The surface this binder covers is mostly β-sheet, an open face of strands edged by loops. It belongs to a bacterial DUF3224 domain-containing protein, and the binder is a helical minibinder of 63 residues. Every structure here is a model, and every gain, loss or tie in binding is computed rather than measured.

The target: MAGSPALIAAAGSGIIGGASSILKANTMPFHAAGTFEVNLVPQTLANADAGPLMGRLSINKTFSGDLQATSKGEMLSAGTVVKGSAGYVAMECVTGTLHGKSGSFVLQHSGTMNRGEPQLTVHVVPDSGTGELAGLSGTLGIRIADGKHFYTMDYEISPR

The starting binder: LDEFINGLTAEEKRQLILDYARSLGITSPEDLEAFHEGYDLSSEENRRLLHTKYVGGIFKDIA

A model of the two together, with the target as the first chain:
Amino acid sequence: MAGSPALIAAAGSGIIGGASSILKANTMPFHAAGTFEVNLVPQTLANADAGPLMGRLSINKTFSGDLQATSKGEMLSAGTVVKGSAGYVAMECVTGTLHGKSGSFVLQHSGTMNRGEPQLTVHVVPDSGTGELAGLSGTLGIRIADGKHFYTMDYEISPR
Amino acid sequence: LDEFINGLTAEEKRQLILDYARSLGITSPEDLEAFHEGYDLSSEENRRLLHTKYVGGIFKDIA
């Protein structure tokens, strides 16, 4: 039985005041959890003069737990002159198993830090699932605790 | 960019450069020291890469 159907609380992906298990539960039937390691490496931009505070980083992750996978991706970032304010977008291709189902999928990130307040969304790109993960949709939440990166993933696999 | 770099202490610059080196897979103390010694902050590209490392560090905790 890969992944129990679950009424998933919309547990926060970042530290946003108020986002918590008190929100209405997510309608996705499956819930995955685990940890990951991440390495972000600065890269040059194709348009190096786009702005002095813009950047690009490669992403490499290793996921453990219900998702047993690696990923490779790219992040575009923008810093600002205001301490604690910045933004990023990213795409990463995840390859491995999710609750024992093999394949790959793409995660799309959009994140901001607004004077120290984070906001993050991470979604499966529509129709990016392959193999046994064809038809995957869902969202990923991220939380840091005790120096560890934790994820939760609320997902569904629907034949298209 | 120059305001960011000039606002860092020497120790903050050192740690950021070493973090960048570690993200490139450099782990030995000798190679880390060589990377730090060779990091030329008069280069605009090097200053941009260091700022990029800083911003990536902000988001590593939530990305």

Each round makes one or two swaps in the parent, the best design so far, and is compared with it.

We begin with S23→Y in the binder's second helix, where the serine makes a backbone hydrogen bond with target N39. The predicted effect on affinity is strongly detrimental. The tyrosine leans on target L40 and the bond is gone, suggesting that this strand suits a small residue that lets the backbones approach. The parent stays.

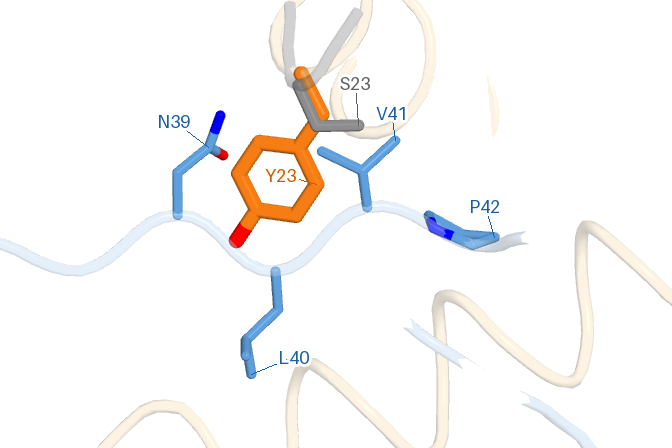
S23→Y beside target N39, L40 and V41, with the old side chain gray, the new one orange and target residues blue. Throughout, dashed lines are the polar contacts of just the one model drawn; only those that persist from model to model count as bonds in the text.

Next is E3→R in the first helix, where the glutamate only grazes target V81. After this swap, predicted affinity is about the same. The arginine finds no lasting partner, so the charge reversal probably falls outside the interface. E3 remains.

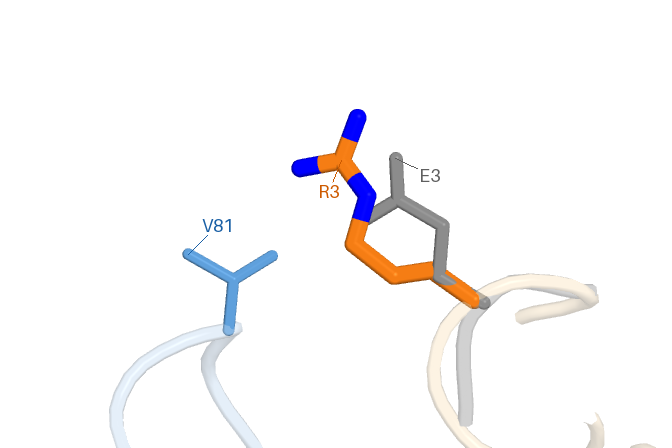
E3→R near target V81.

Round three pairs E45→D with F59→Y, both in the fourth helix. E45 rests against target T44, while F59 lies across target A86, G87, Y88, T112 and M113. Following these swaps, modelled binding is greatly reduced. The shorter aspartate loses T44, and the tyrosine holds only Y88 and, newly, target M75. Its hydroxyl may be awkward in this largely nonpolar patch, but either swap could be responsible, and both are dropped.

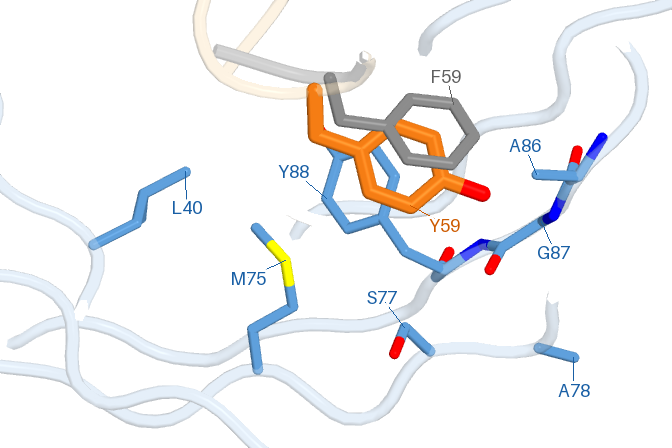
F59→Y with target M75, A86, G87 and Y88.

F59→H changes that same phenylalanine alone. The expected effect is detrimental. Histidine touches target M75, A86, G87 and Y88 and hydrogen-bonds to the G87 backbone, but loses T112 and M113. The new bond probably cannot repay the cost of taking a polar ring out of water, and the parent is unchanged.

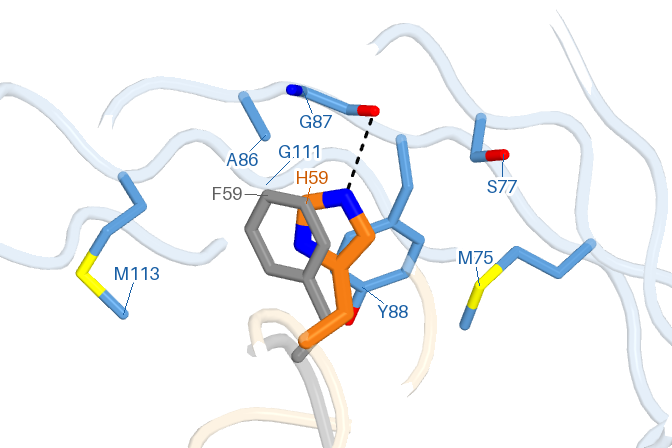
F59→H among target M75, A86, G87, Y88 and M113.

T52→V replaces a fourth-helix threonine that sits against target P42, G55 and L57. Afterward, computed affinity is lower. The similarly shaped valine keeps those neighbors, while binder L49 loses target Q43 and binder A63 gains target L120. These shifts do not clearly explain the drop. T52 stays.

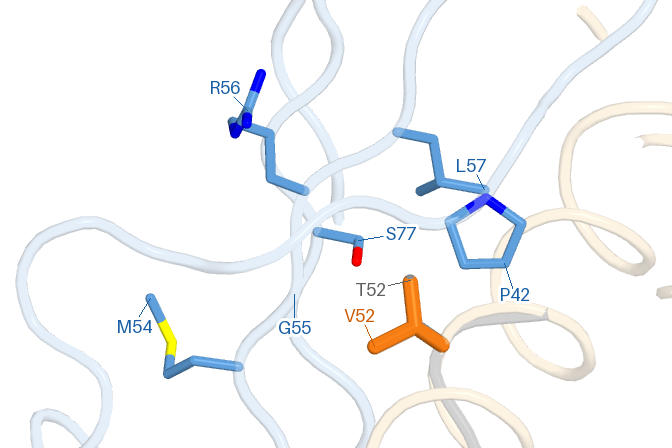
T52→V against target P42, G55 and L57.

A63→V alters the binder's last residue, which touches target Y88 and makes a backbone hydrogen bond with target K61. Binding is predicted to be enhanced. Valine keeps both and also reaches target L40, I59 and M75, while binder I62 picks up target L120. The branched side chain seems to fill a hydrophobic pocket that alanine left partly empty. This design becomes the parent.

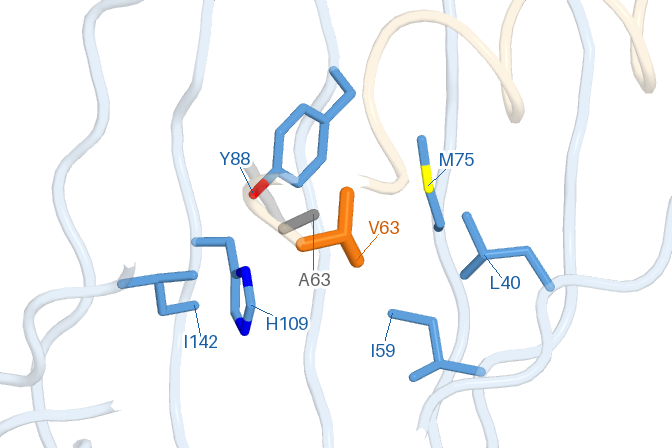
A63→V with target L40, I59, M75 and Y88.

Round seven combines K53→T and I58→M in the fourth helix, where the lysine lies against target P42 and the isoleucine against target M113. The modelled effect is beneficial. The threonine hardly reaches P42, but the methionine spans target G84, A86 and M113, and binder V55 settles against target S77. Methionine's flexible reach may help, though the credit cannot be divided. Both swaps are carried forward.

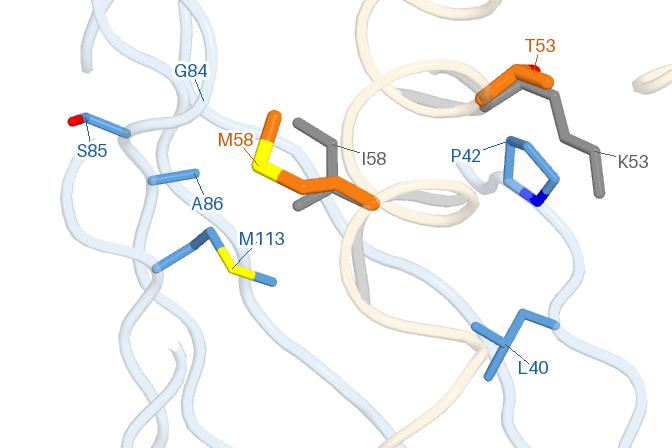
I58→M and K53→T with target P42, G84, A86 and M113.

F59→L returns to the phenylalanine, which now touches target M75 as well as A86, G87, Y88, T112 and M113. With leucine there, predicted affinity is higher. It keeps only M75, A86 and Y88, and binder V55 loosens from target S77. However, binder I62 trades target L120 for Y88 and P118, gaining a backbone hydrogen bond with Y88. A smaller side chain that is still nonpolar may let the tail seat better. L59 joins the parent.

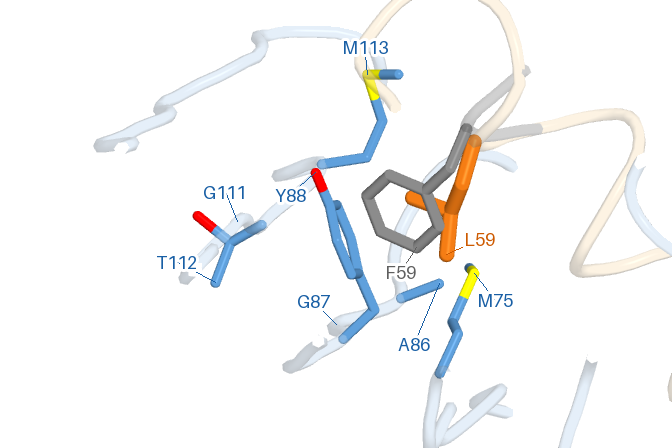
F59→L with target M75, A86, Y88 and M113.

Next come T52→D, at the threonine on target P42, G55 and L57, and I62→Q, at the tail isoleucine on target Y88 and P118. Following the pair, computed binding falls sharply. Aspartate retains only P42. Glutamine keeps Y88 and bonds to the target's T112 backbone but loses P118, and binder L59 slips off target M75 and A86. Both swaps put polar groups against nonpolar surface, so either could be costly. Neither is kept.

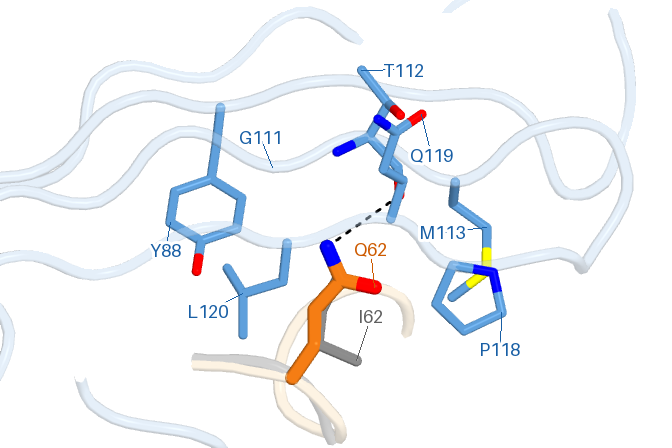
I62→Q near target Y88, T112 and P118.

V63→F changes the valine in the pocket of target L40, I59, M75 and Y88. The predicted effect is detrimental. The ring reaches further, to target V38 and H109, but loses the backbone bond with target K61. Binder L59 also loses target M75 and A86, and binder K60 loses target L40. The ring is probably too bulky, displacing its neighbors to make room. Valine stays.

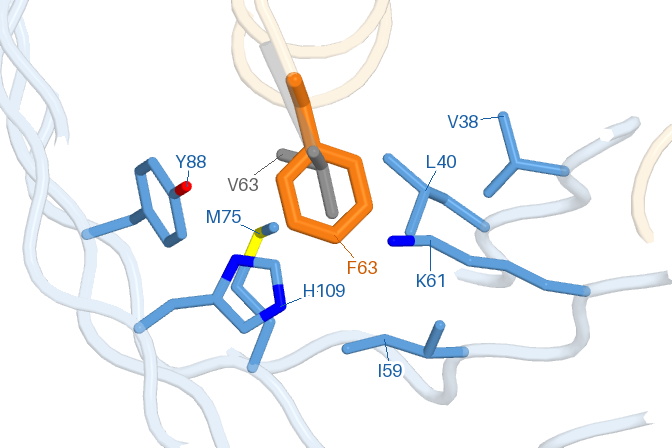
V63→F among target V38, L40, K61, Y88 and H109.

Round eleven makes V55→Q and L59→Q. The valine only skims target S77, G79 and A86, while the leucine sits on target M75, A86 and Y88. After these swaps, expected affinity is much lower. Q55 remains loosely engaged, Q59 gives up A86 and bonds to the target's G87 backbone, and binder M58 loses target G84 and M113. This echoes the histidine's apparent polarity problem at 59, though Q55 may contribute. Both are discarded.

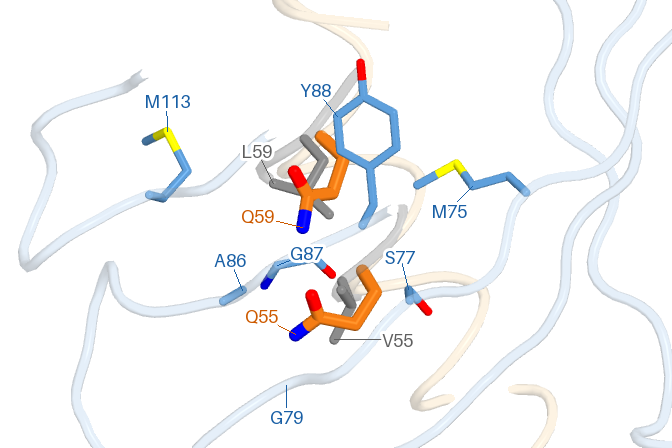
L59→Q and V55→Q with target M75, S77, A86 and G87.

V63→Q revisits the valine among target L40, I59, M75 and Y88. Modelled binding is reduced. Glutamine keeps the backbone bond with target K61 but misses I59. Binder D61 loses target I144, and binder I62 loses its bond with Y88. An amide in this greasy pocket probably unsettles the tail, and the parent stands.

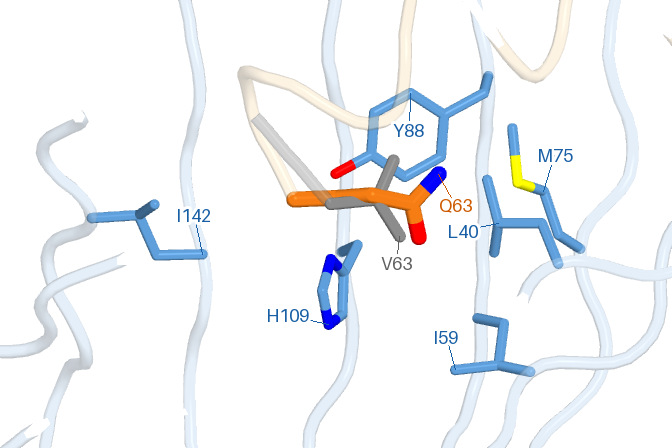
V63→Q with target L40, I59, M75 and Y88.

R48→Y and K60→R come together in the fourth helix. R48 hydrogen-bonds to the backbone of target A48 and G51, while K60 lies along target V38 and L40 and makes a backbone bond with target H149. Little effect on affinity is expected. The tyrosine bonds instead to the backbone of target Q43 and R56, and R60 keeps the lysine's contacts while adding a bond to V38. Losses at target T44 and M113 may offset the gains. The parent is retained.

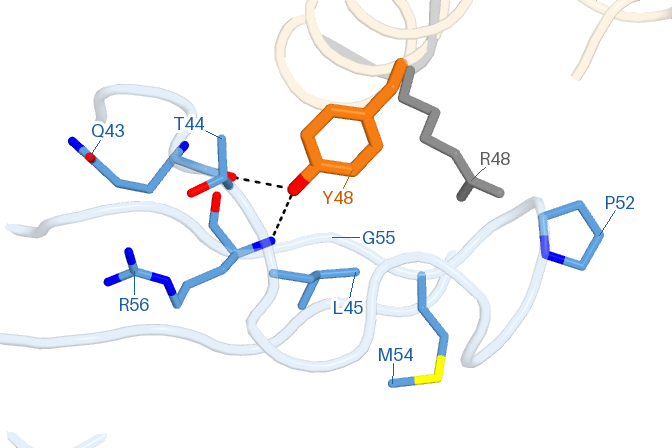
R48→Y near target Q43, L45, G55 and R56.

R48→Q and V55→M change that same loop-binding arginine and the valine skimming target S77, G79 and A86. Afterward, predicted affinity is lower. Methionine sits more firmly on S77 and G79, but glutamine loses the loop bonds, and binder M58, L59 and V63 each lose some packing. Either the missing bonds or extra bulk at 55 could explain it. Neither swap survives.

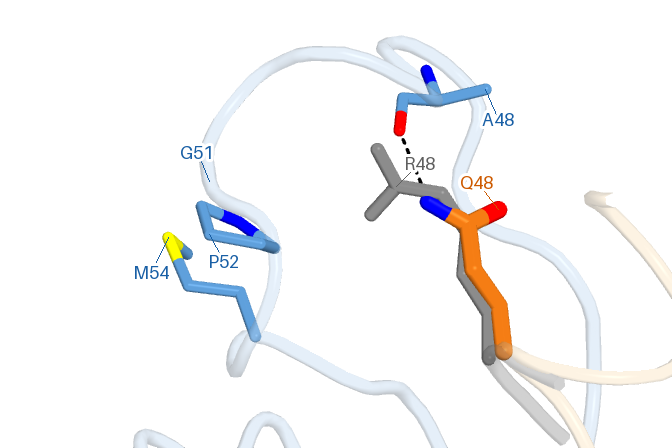
R48→Q near target A48 and G51.

M58→E replaces the methionine spanning target G84, A86 and M113. Computed binding is essentially unaltered. Glutamate hydrogen-bonds to the G84 backbone, while binder I62 takes up M113 and binder V55 meets target G79. Position 58 seems exposed enough to accept a charge, with neighbors making up the lost packing. M58 stays.

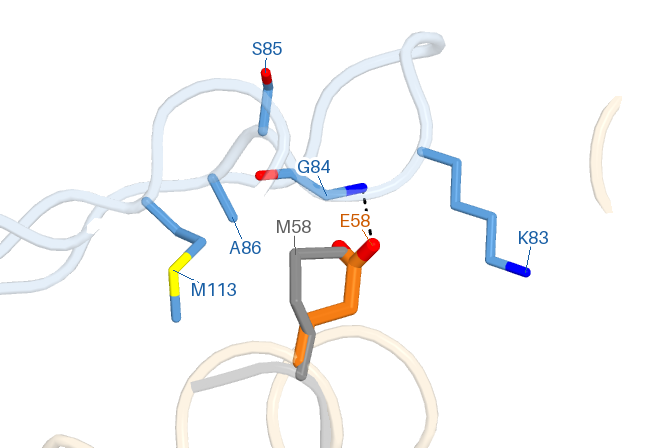
M58→E with target G84, A86 and M113.

Y20→F and R48→N alter the second-helix tyrosine on target P42 and the arginine bonded to target A48 and G51. No real effect on affinity is predicted. Phenylalanine still covers P42, suggesting that the hydroxyl matters little, and asparagine bonds to the backbone of target M54 instead. The parent is kept.

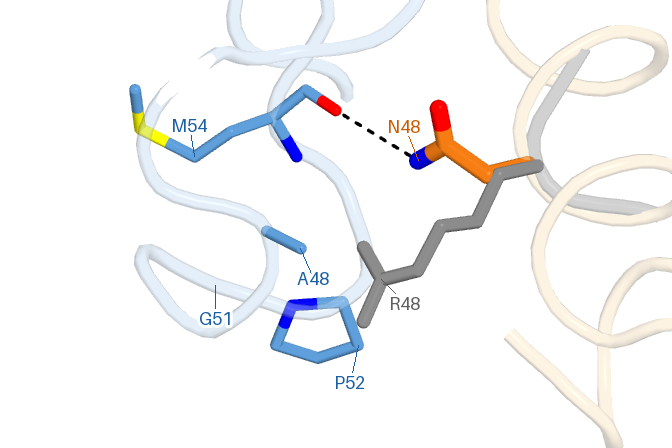
R48→N near target A48, G51 and M54.

The best design overall is the one from round eight, carrying K53→T, I58→M, F59→L and A63→V. It is predicted to bind far better than the start, with a confidently modelled interface.

Its sequence: LDEFINGLTAEEKRQLILDYARSLGITSPEDLEAFHEGYDLSSEENRRLLHTTYVGGMLKDIV

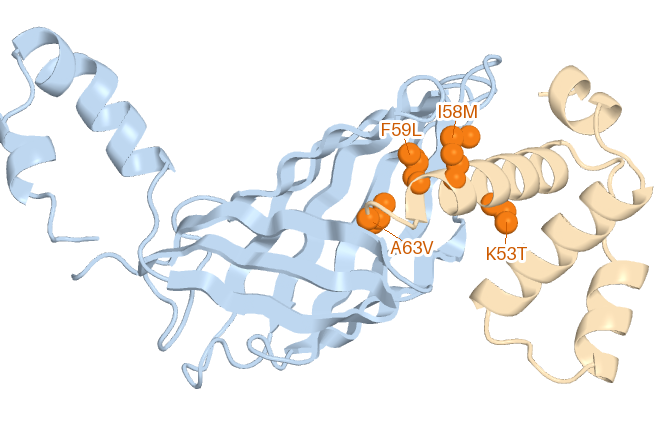
The final complex, with the target pale blue, the binder pale orange and the side chains that differ from the start as orange spheres.

So what does this target want? The predictions favor modestly sized hydrophobic side chains at the end of the fourth helix and in the tail: leucine at binder 59 against target M75, A86 and Y88, and valine at binder 63 in the pocket of target L40, I59, M75 and Y88. Between them, binder K60 and I62 make backbone bonds with target H149 and Y88. Farther along, the models favor keeping binder S23 beside target N39 and binder T52 on target P42, G55 and L57.

The edges look more forgiving. Binder 58 accepts methionine or glutamate, and binder 48 seems to tolerate several side chains that can hydrogen-bond to the target's backbone. What the predictions discourage is a big ring at binder 23 or 63, and polar groups at 59 or 63. An extra contact or hydrogen bond appears to be worth little if it costs the surrounding residues their fit.